The starting design is a 64-residue minibinder with two helices, set against a CENP-V/GFA domain-containing protein from leotiomyceta.

Target sequence: MSSMERKKVNGSCHCGFIKYTAIIKINPETGDIKPANRCNCSFCRKMSTTNHHLDGPQDFELISPASADEVATYSGEVKTCPRRFCSKCGVHVWMEGYYEYAGTKHELNVINLATIDQPQEGVDLSKVKPTYSNMLNGQPGPPGDVPFPHGMI

Starting binder: NEDEIEIIMIALQFLMFQIEEVKEELKDAKGNPKEKKELEKKIKELEKDYEEAMKLLKKLKKQQ

Predicted complex (target, then binder):
């Protein structure tokens, strides 16, 4: 039996332009949310995002605006992975996209965990224990319990 | 090639998260042999994909 519960939560950017619901995986005994990952790559560090991968696209619902087409995007070289952010308040909220590798299409559904609204019943973000990834300069390794050099605070 | 390196970096990060998630599920399999075997097979498949992606990343970085 999994220790993680699937829970529907509300999230938003700071100014309220972007509002969503998501189904996250949370430990009801500890309040920990997994994954809650902070990467030392330039993008994740500068966006200051704590990444939570959803089980699939069905676990994310944009409440407002009416269409994701109304939400600003930023992409690196991989244009199929647009990061969605609020152009009014600057907050990065989610990424819904895909990449193709070795002949396989891989879908990604990721929220910035910090955008989960607080307070909210059953979710206290102070209980989350982030993990940290070393992806700087293409040197990946297993997640750790403390930041890697040049990484997230 | 910068876009190829970025794609592989995304893939490696995602594969690491998937491996850790399946390992957590394996801890919770609680003596269900069929489920346990399926999860172990999934981990092996993901680890193979990870190793292939790492190999390609190293090759691309040498060409720079």
């Amino acid at each position: 039996m999994s220790s993680m519960e699937r829970k529907k939560v509300n999230g938003s950017c700071h100014c309220g332009f972007i509002k969503y619901t998501a189904i996250i995986k949370i430990n009801p005994e500890t309040g920990d949310i997994k994954p809650a990952n902070r990467c030392n790559c330039s993008f994740c560090r500068k966006m200051s995002t704590t990444n939570h991968h959803l089980d699939g696209p069905q676990d994310f619902e944009l409440i407002s605006p009416a269409s994701a087409d109304e939400v600003a995007t930023y992409s690196g070289e991989v244009k199929t992975c647009p990061r969605r952010f609020c152009s009014k308040c600057g907050v990065h909220v989610w990424m819904e996209g895909y990449y193709e590798y070795a002949g396989t299409k891989h879908e990604l559904n990721v929220i910035n965990l910090a955008t989960i609204d607080q307070p909210q019943e059953g979710v206290d973000l102070s209980k989350v224990k982030p993990t940290y990834s070393n992806m700087l300069n293409g040197q990946p390794g297993p997640p750790g319990d403390v930041p890697f050099p040049h990484g997230m605070i | 090639n910068e876009d190829e390196i970025e794609i592989i970096m995304i893939a490696l990060q995602f594969l690491m998260f998937q491996i850790e998630e399946v390992k957590e599920e394996l801890k919770d399999a609680k003596g269900n042999p069929k489920e346990k075997k399926e999860l172990e097979k999934k981990i092996k498949e993901l680890e193979k994909d990870y190793e292939e992606a790492m190999k390609l990343l190293k090759k691309l970085k040498k060409q720079q």

The first helix makes most of the contacts. Its Glu6 hydrogen-bonds to the backbone of target Glu77 and Val78, its Ile10, Ala11 and Phe14 lie against target Tyr99, and its Glu21 forms a salt bridge with target Lys25. The second helix touches target Tyr101 and the loop around Pro140.

All structures here are computed, and each effect on binding is a model's judgment of the interface rather than a measurement. Every trial adds swaps to the baseline, the best design so far.

What does M9L+K30L do to the starting design? Predicted binding hardly changes, so neither swap is kept. In the first helix, Leu9 retains methionine's contact with target Met135 but loses target Gly138. Binder position 30, in the loop between the helices, has no steady contact either way.

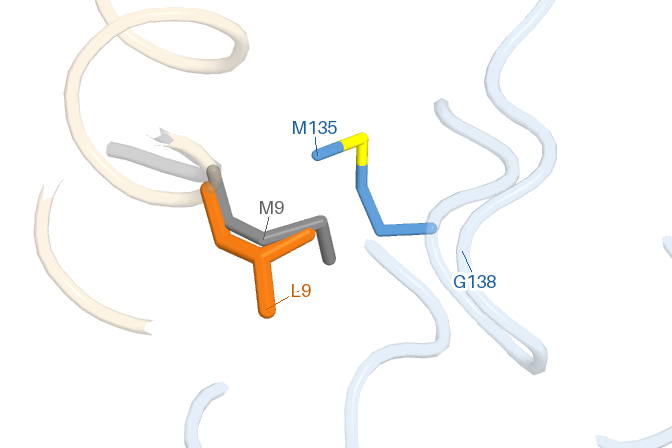
M9L beside target Met135 and Gly138, with the old side chain gray, the new one orange and target residues blue. In every panel, a dashed line is a polar contact in that particular model; only those that persist from model to model count as bonds in the text.

How does M9H+F14K+K58R fare? It is predicted to strengthen binding and becomes the baseline. Binder His9 packs on target Met135 and Pro140. Binder Lys14 gives up phenylalanine's contacts with target Tyr99 and Leu108, stays against His53 and hydrogen-bonds to the backbone of Glu107. Binder Arg58 makes no steady contact.

Lysine's long chain can pack while its tip donates a hydrogen bond, which may suit this site, but three swaps and a shifted pose leave the credit shared. In this pose, binder Asn1 and Asp3 hydrogen-bond to the target's Gly76–Val78 loop.

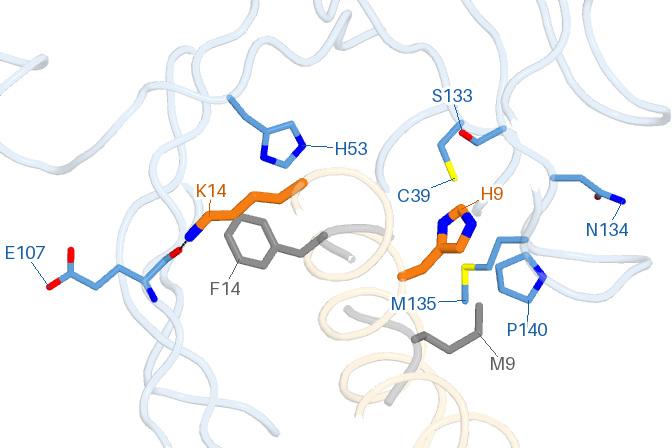
F14K and M9H with target His53, Glu107, Met135 and Pro140.

What follows from A11V+K14N+D49W? Computed binding goes down sharply, and the baseline stands. Binder Val11 packs on target Tyr99 and Tyr101, where alanine only grazed Tyr101 and Leu108. The shorter Asn14 trades the hydrogen bond to target Glu107 for one to Tyr99, and Trp49, in the second helix, loses most of aspartate's contact with target His106. The pose shifts, and any of the three could contribute.

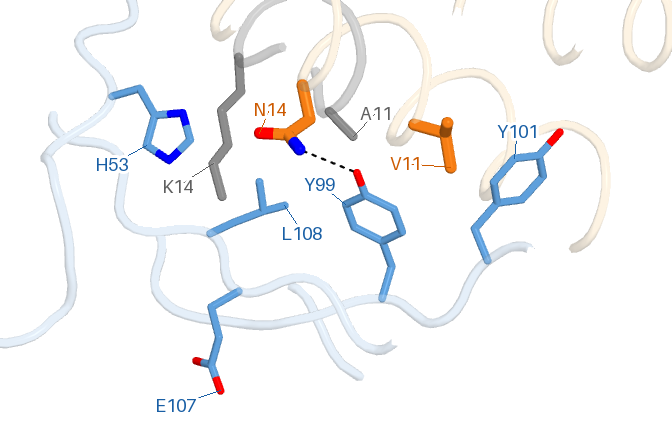
K14N and A11V with target His53, Tyr99, Tyr101, Glu107 and Leu108.

What about I8Y+K14N+F17Y? This variant is predicted to bind worse and is dropped. As the pose shifts, binder Tyr8 meets target Tyr101 instead of Tyr99, and binder Tyr17 keeps target Pro35 but exchanges Asn37 and Pro143 for His53. Binder Asn14 again lacks the bond to target Glu107. Two setbacks sharing K14N suggest that lysine's reach matters, though neither isolates it.

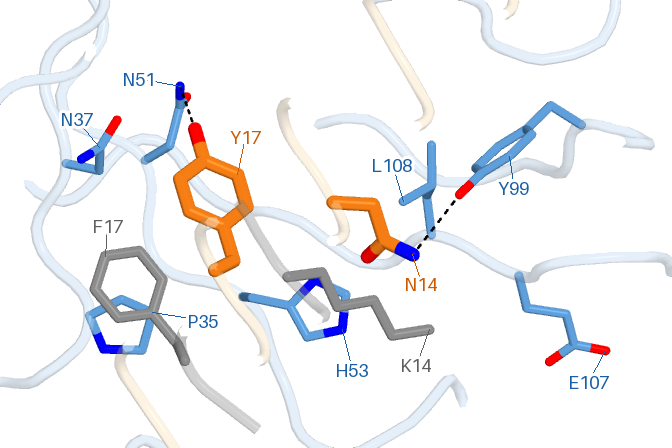
F17Y and K14N with target Pro35, Asn37, His53, Tyr99 and Glu107.

Where does E2D+L56M lead? The predicted effect is negative, so the baseline stays. The pose moves, bringing binder Asp2 close to target Glu77, another negative charge. In the second helix, Met56 loses leucine's packing on target Tyr99 and Tyr101. Repulsion and lost hydrophobic contact are both plausible costs.

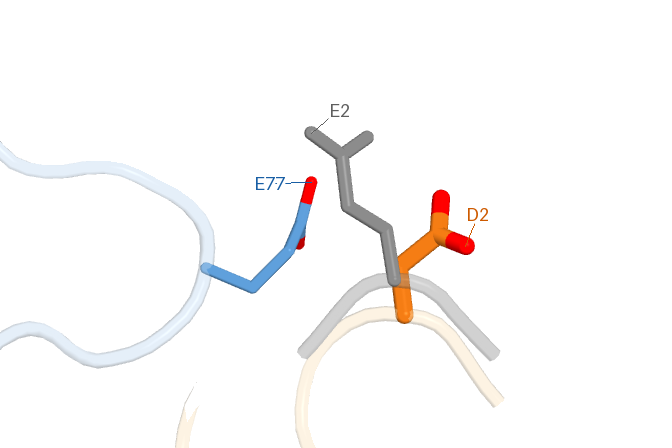
E2D near target Glu77, with the old binder laid onto the new pose.

What comes of E2M+I5M+I7A? The set is predicted to weaken binding greatly and is discarded. Binder Met2 has no steady partner, and Met5 rests on target Met135 as isoleucine did. Binder Ile7 packed on target Val78, Cys81 and Tyr99, whereas alanine reaches only Tyr99. Binder Asp3 also loses its salt bridge to target Arg83. A gap in the hydrophobic packing is the likeliest explanation, though I7A is not tested alone.

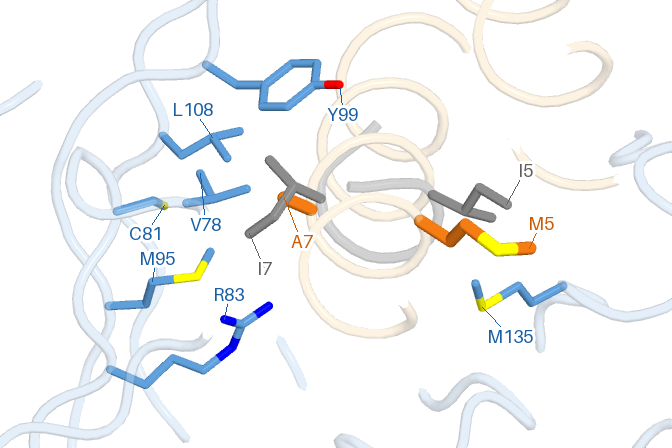
I7A and I5M with target Val78, Cys81, Tyr99 and Met135.

How does I8V+E24W+L60H compare? Computed binding falls, and nothing carries forward. Binder Trp24 gains packing on target Met4 and Lys34, but the smaller Val8 leaves target Tyr99 and only brushes Tyr101. Binder position 60 still has no steady partner. The pose shifts, breaking hydrogen bonds from binder Asn1 and Asp3, and the new peripheral contacts apparently do not compensate.

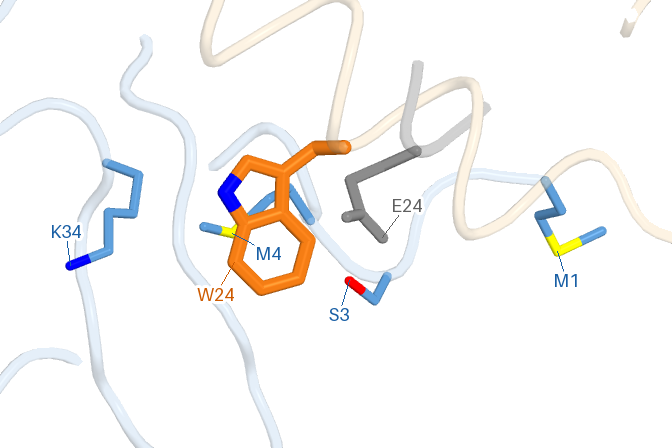
E24W with target Met1, Ser3, Met4 and Lys34.

What happens with D3R+K27I+L57M? Predicted binding stays about level, leaving the baseline in place. Binder Asp3 hydrogen-bonded to the backbone of target Gly76, Glu77 and Val78 and paired with Arg83, while arginine merely packs on Glu77. Binder Ile27 grazes target Ser2, and Met57 touches target Gly138 instead of Pro140. In the shifted pose, binder Glu6 bonds to the backbone of target Glu77, perhaps offsetting the lost network.

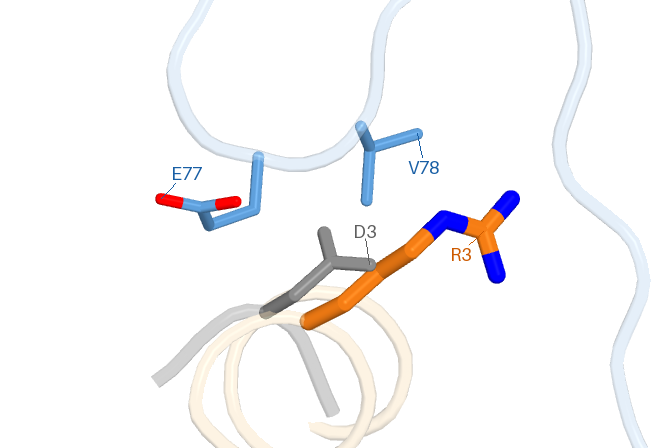
D3R near target Glu77 and Val78, with the old binder laid onto the new pose.

And L12S+R58M+L60M? The predicted effect is roughly neutral, so these swaps are left behind. With the pose shifted, binder Ser12 touches target Met135 where leucine touched Pro140. Binder Met58 picks up target Gly138, while Met60 makes no steady contact. This edge seems able to exchange one contact for another.

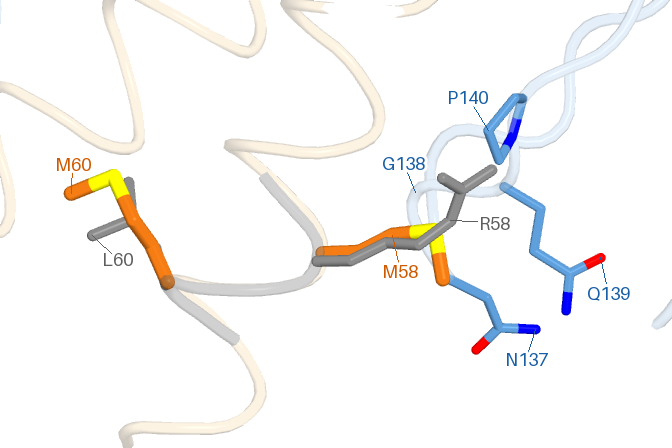
R58M and L60M near target Gly138 and Pro140, with the old binder laid onto the new pose.

What is the effect of E6A+E21Y? It is predicted to weaken binding and is not kept. Binder Glu6 packed on target Cys41 and Met135 and formed a salt bridge with Arg83, which alanine scarcely reaches. Binder Tyr21 loses the salt bridge to target Lys25, although it also removes a negative charge near target Asp55. Losing two charge pairs probably hurts, but their shares cannot be separated.

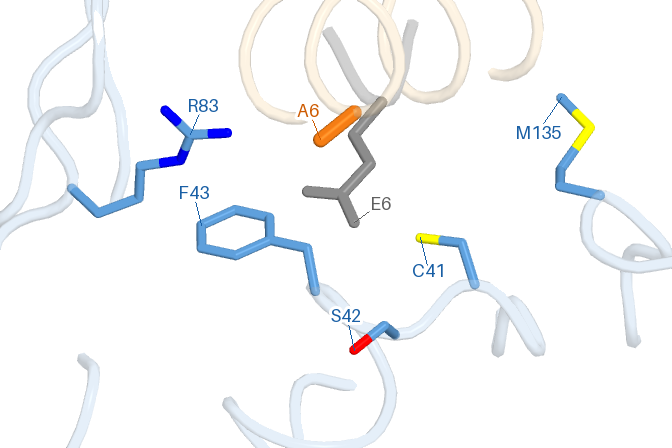
E6A with target Cys41, Arg83 and Met135.

How does I10V+L56V+K61H perform? It is predicted to bind about as well, and the baseline holds. Binder Val10 keeps target Leu108 but loses Met95, and Val56 keeps target Tyr101 but loses Tyr99. Binder His61 packs on target Gly138, whose backbone lysine had hydrogen-bonded. Modest trimming seems tolerable here, perhaps because each valine retains a hydrophobic partner.

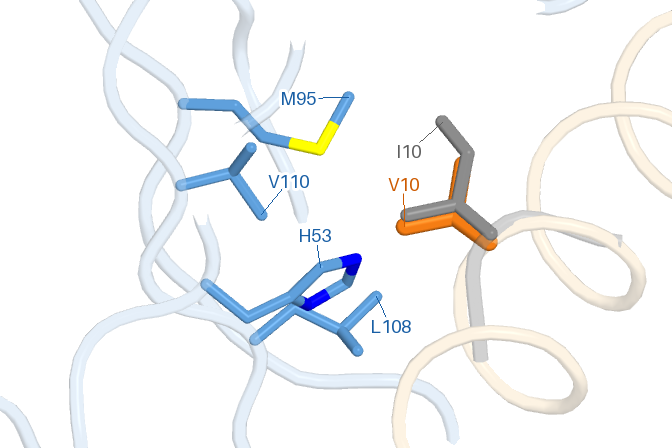
I10V with target His53, Met95, Leu108 and Val110.

What does D3E+E21H+A53V bring? Computed binding drops steeply, and the variant is set aside. The model cannot place it reliably, so its contacts are unknown. The swaps lengthen binder Asp3 at the target's Gly76–Val78 loop, remove the acid paired with target Lys25, and enlarge binder Ala53 against target Tyr101. Crowding or a lost salt bridge could matter, but both are conjecture.

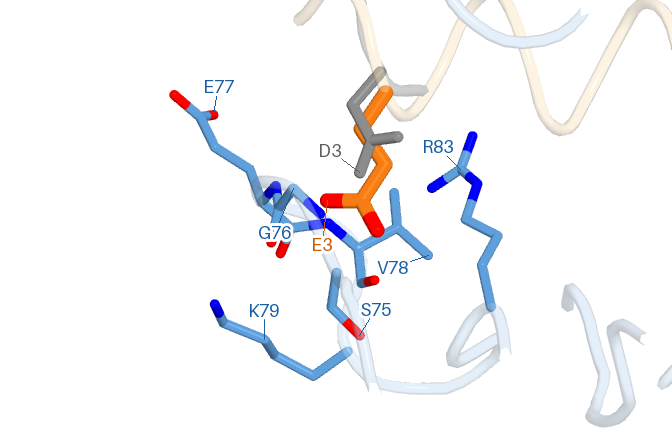
D3E near target Gly76, Glu77, Val78 and Arg83, with the variant laid onto the earlier design's pose.

What about E4K+E24D? Predicted binding is essentially unchanged, and so is the baseline. Binder Lys4 gives up glutamate's hydrogen bond to target Tyr99 and forms a salt bridge with target Glu77, still packing on Val78. Binder Asp24 loses a faint contact with target Met1. One polar interaction appears to replace another.

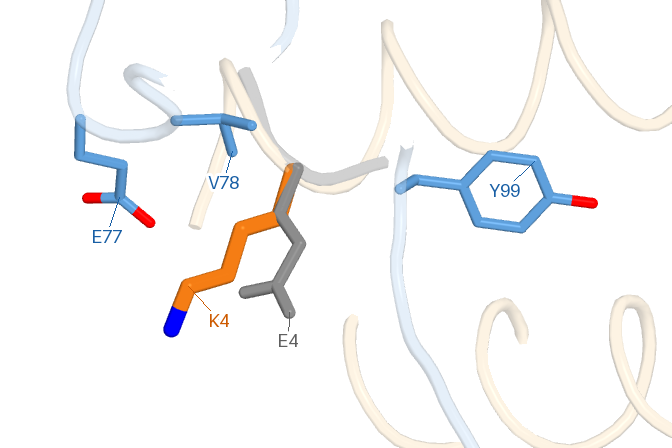
E4K with target Glu77, Val78 and Tyr99.

What does E24Q+Y50R do? Computed binding barely moves, so neither swap is adopted. Binder Gln24 settles against target Met1, while Arg50 loses tyrosine's glancing contact with target Pro140. Both positions lie at the fringe, where little seems to be at stake.

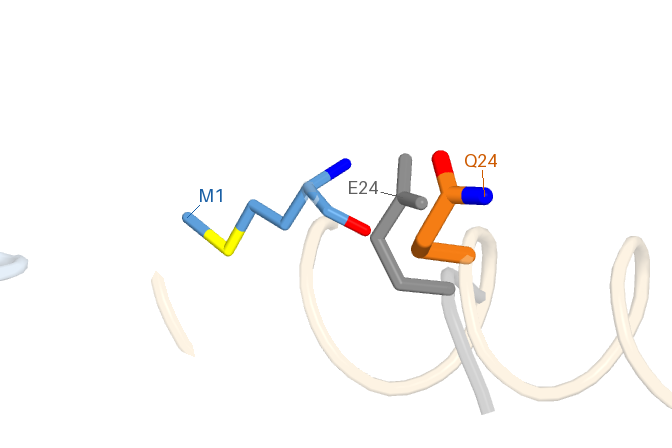
E24Q beside target Met1.

How does I8M+Y50H turn out? The predicted effect is negligible, and the baseline remains. Binder Met8 spans target Tyr99 and Tyr101, where isoleucine touched only Tyr99, and His50 has no steady partner. Methionine's flexible chain can lie along aromatic rings, but the added contact brings no evident gain.

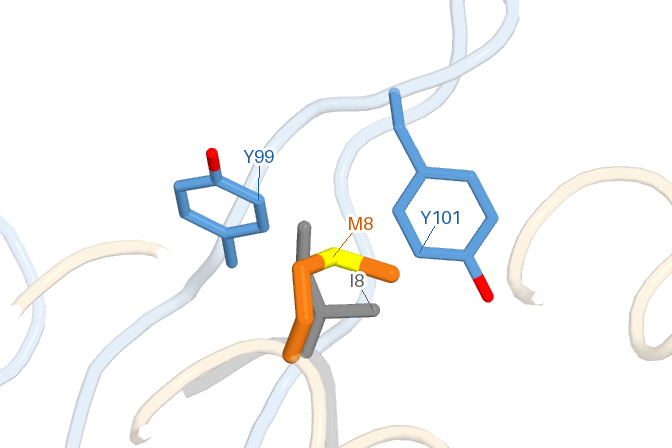
I8M with target Tyr99 and Tyr101.

What results from K14R+L60I? The pair is predicted to bind worse and is dropped. Like lysine, binder Arg14 packs on target His53 and hydrogen-bonds to the backbone of Glu107. Binder Ile60, like leucine, has no steady target contact. The contacts do not explain this decline.

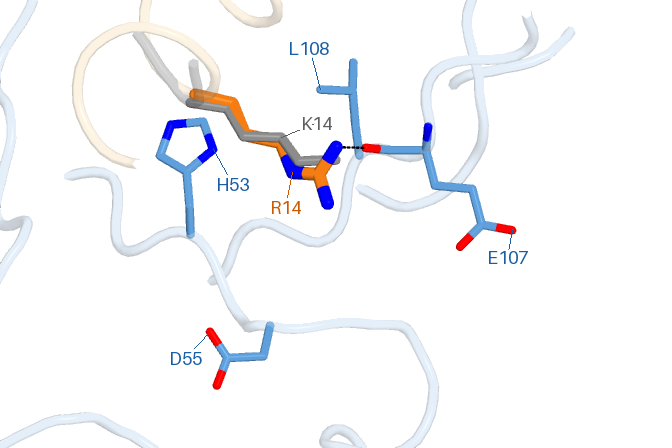
K14R with target His53, Asp55, Glu107 and Leu108.

Where does E2R+H9Q leave the design? Computed binding goes down, so the baseline is retained. Binder Arg2 finds no steady partner. Binder Gln9 gains a hydrogen bond to the backbone of target Met135 but loses histidine's packing on Pro140, and binder Asp3 and Glu4 lose hydrogen bonds to target Val78 and Tyr99. The ring at position 9 may help, although every variant altering binder Glu2 has also declined.

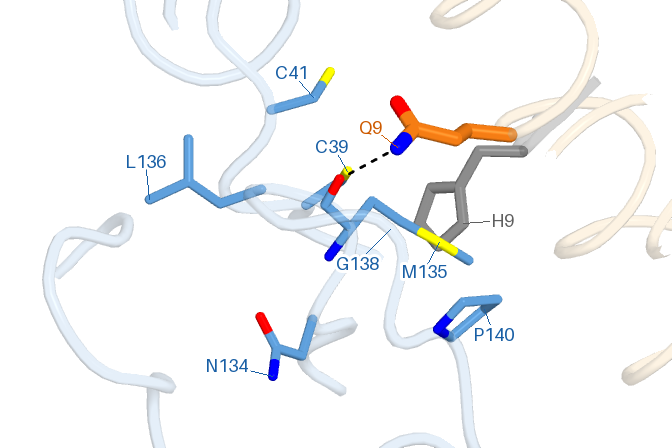
H9Q with target Met135, Gly138 and Pro140.

What changes with I5M+E24D+L57F? Predicted binding is much the same, and no swap is kept. Binder Met5 stays on target Met135, Asp24 has no steady contact, and Phe57 covers target Gly138 as well as Pro140. Since I5M is tolerated here, the earlier drop with E2M+I5M+I7A more likely comes from its other swaps.

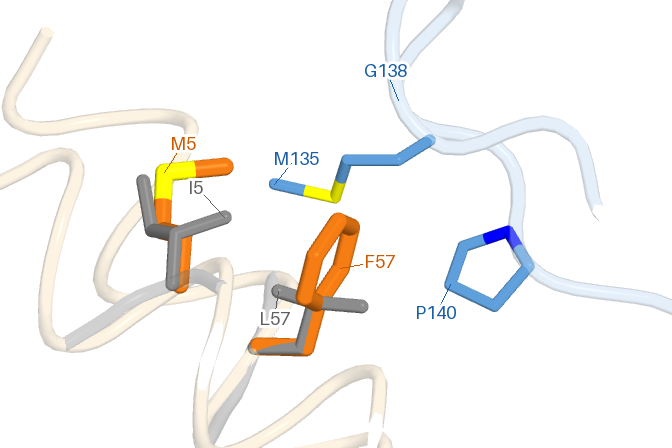
L57F and I5M with target Met135, Gly138 and Pro140.

How does A11L+D28E fare? It is predicted to strengthen binding greatly and becomes the baseline. Binder Leu11 packs on target Tyr101, His106 and Leu108, a patch that alanine hardly reached, and the backbone of binder Asp49 gains a hydrogen bond to target Tyr101. Binder Glu28 only brushes target Met1. Leucine filling this space is the probable cause, though the swaps are not separated. The shorter valine, tried earlier with other swaps, packed on neither His106 nor Leu108 of the target.

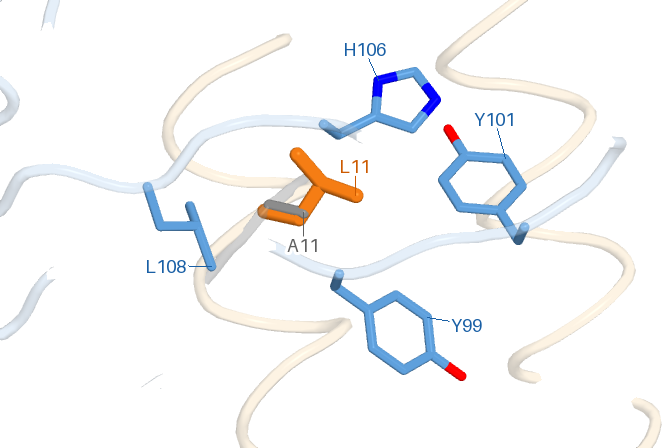
A11L with target Tyr99, Tyr101, His106 and Leu108.

The best design overall carries M9H+F14K+K58R and A11L+D28E. It is predicted to bind far better than the start, with a confidently modelled interface.

Final binder: NEDEIEIIHILLQKLMFQIEEVKEELKEAKGNPKEKKELEKKIKELEKDYEEAMKLLRKLKKQQ

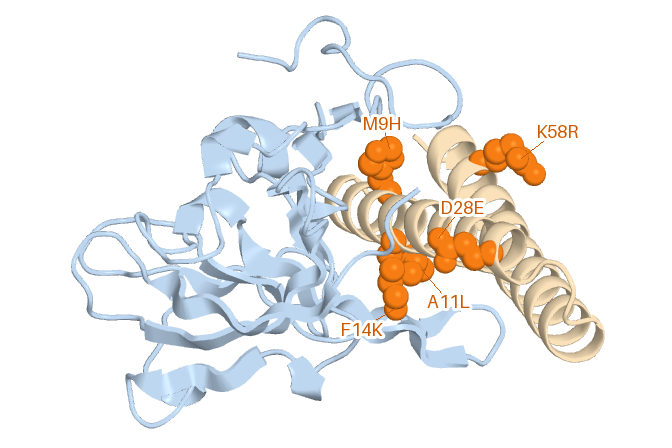
The whole final complex, with the target pale blue, the binder pale orange and side chains that differ from the start as orange spheres.

The predictions favor a first helix with substantial hydrophobic side chains at its center: Ile7 against target Val78, Met95 and Tyr99, and Leu11 against target Tyr101, His106 and Leu108. They also favor binder Lys14 reaching the backbone of target Glu107, His9 against target Met135 and Pro140, and acids at binder positions 6 and 21 facing target Arg83 and Lys25. The second helix supports this with Ala53 and Leu56 on target Tyr101. Binder positions 4, 5, 10, 50 and 57 appear more forgiving, and even Asp3's network can be traded in a shifted pose.

Because swaps always come in groups, the cautions are inferences. The predictions argue against shrinking binder Ile7 to alanine, replacing Lys14 with asparagine or arginine, removing both salt-bridging glutamates, or placing an aspartate at position 2 near target Glu77. They favor filling the central hydrophobic patch while preserving the polar contacts around it.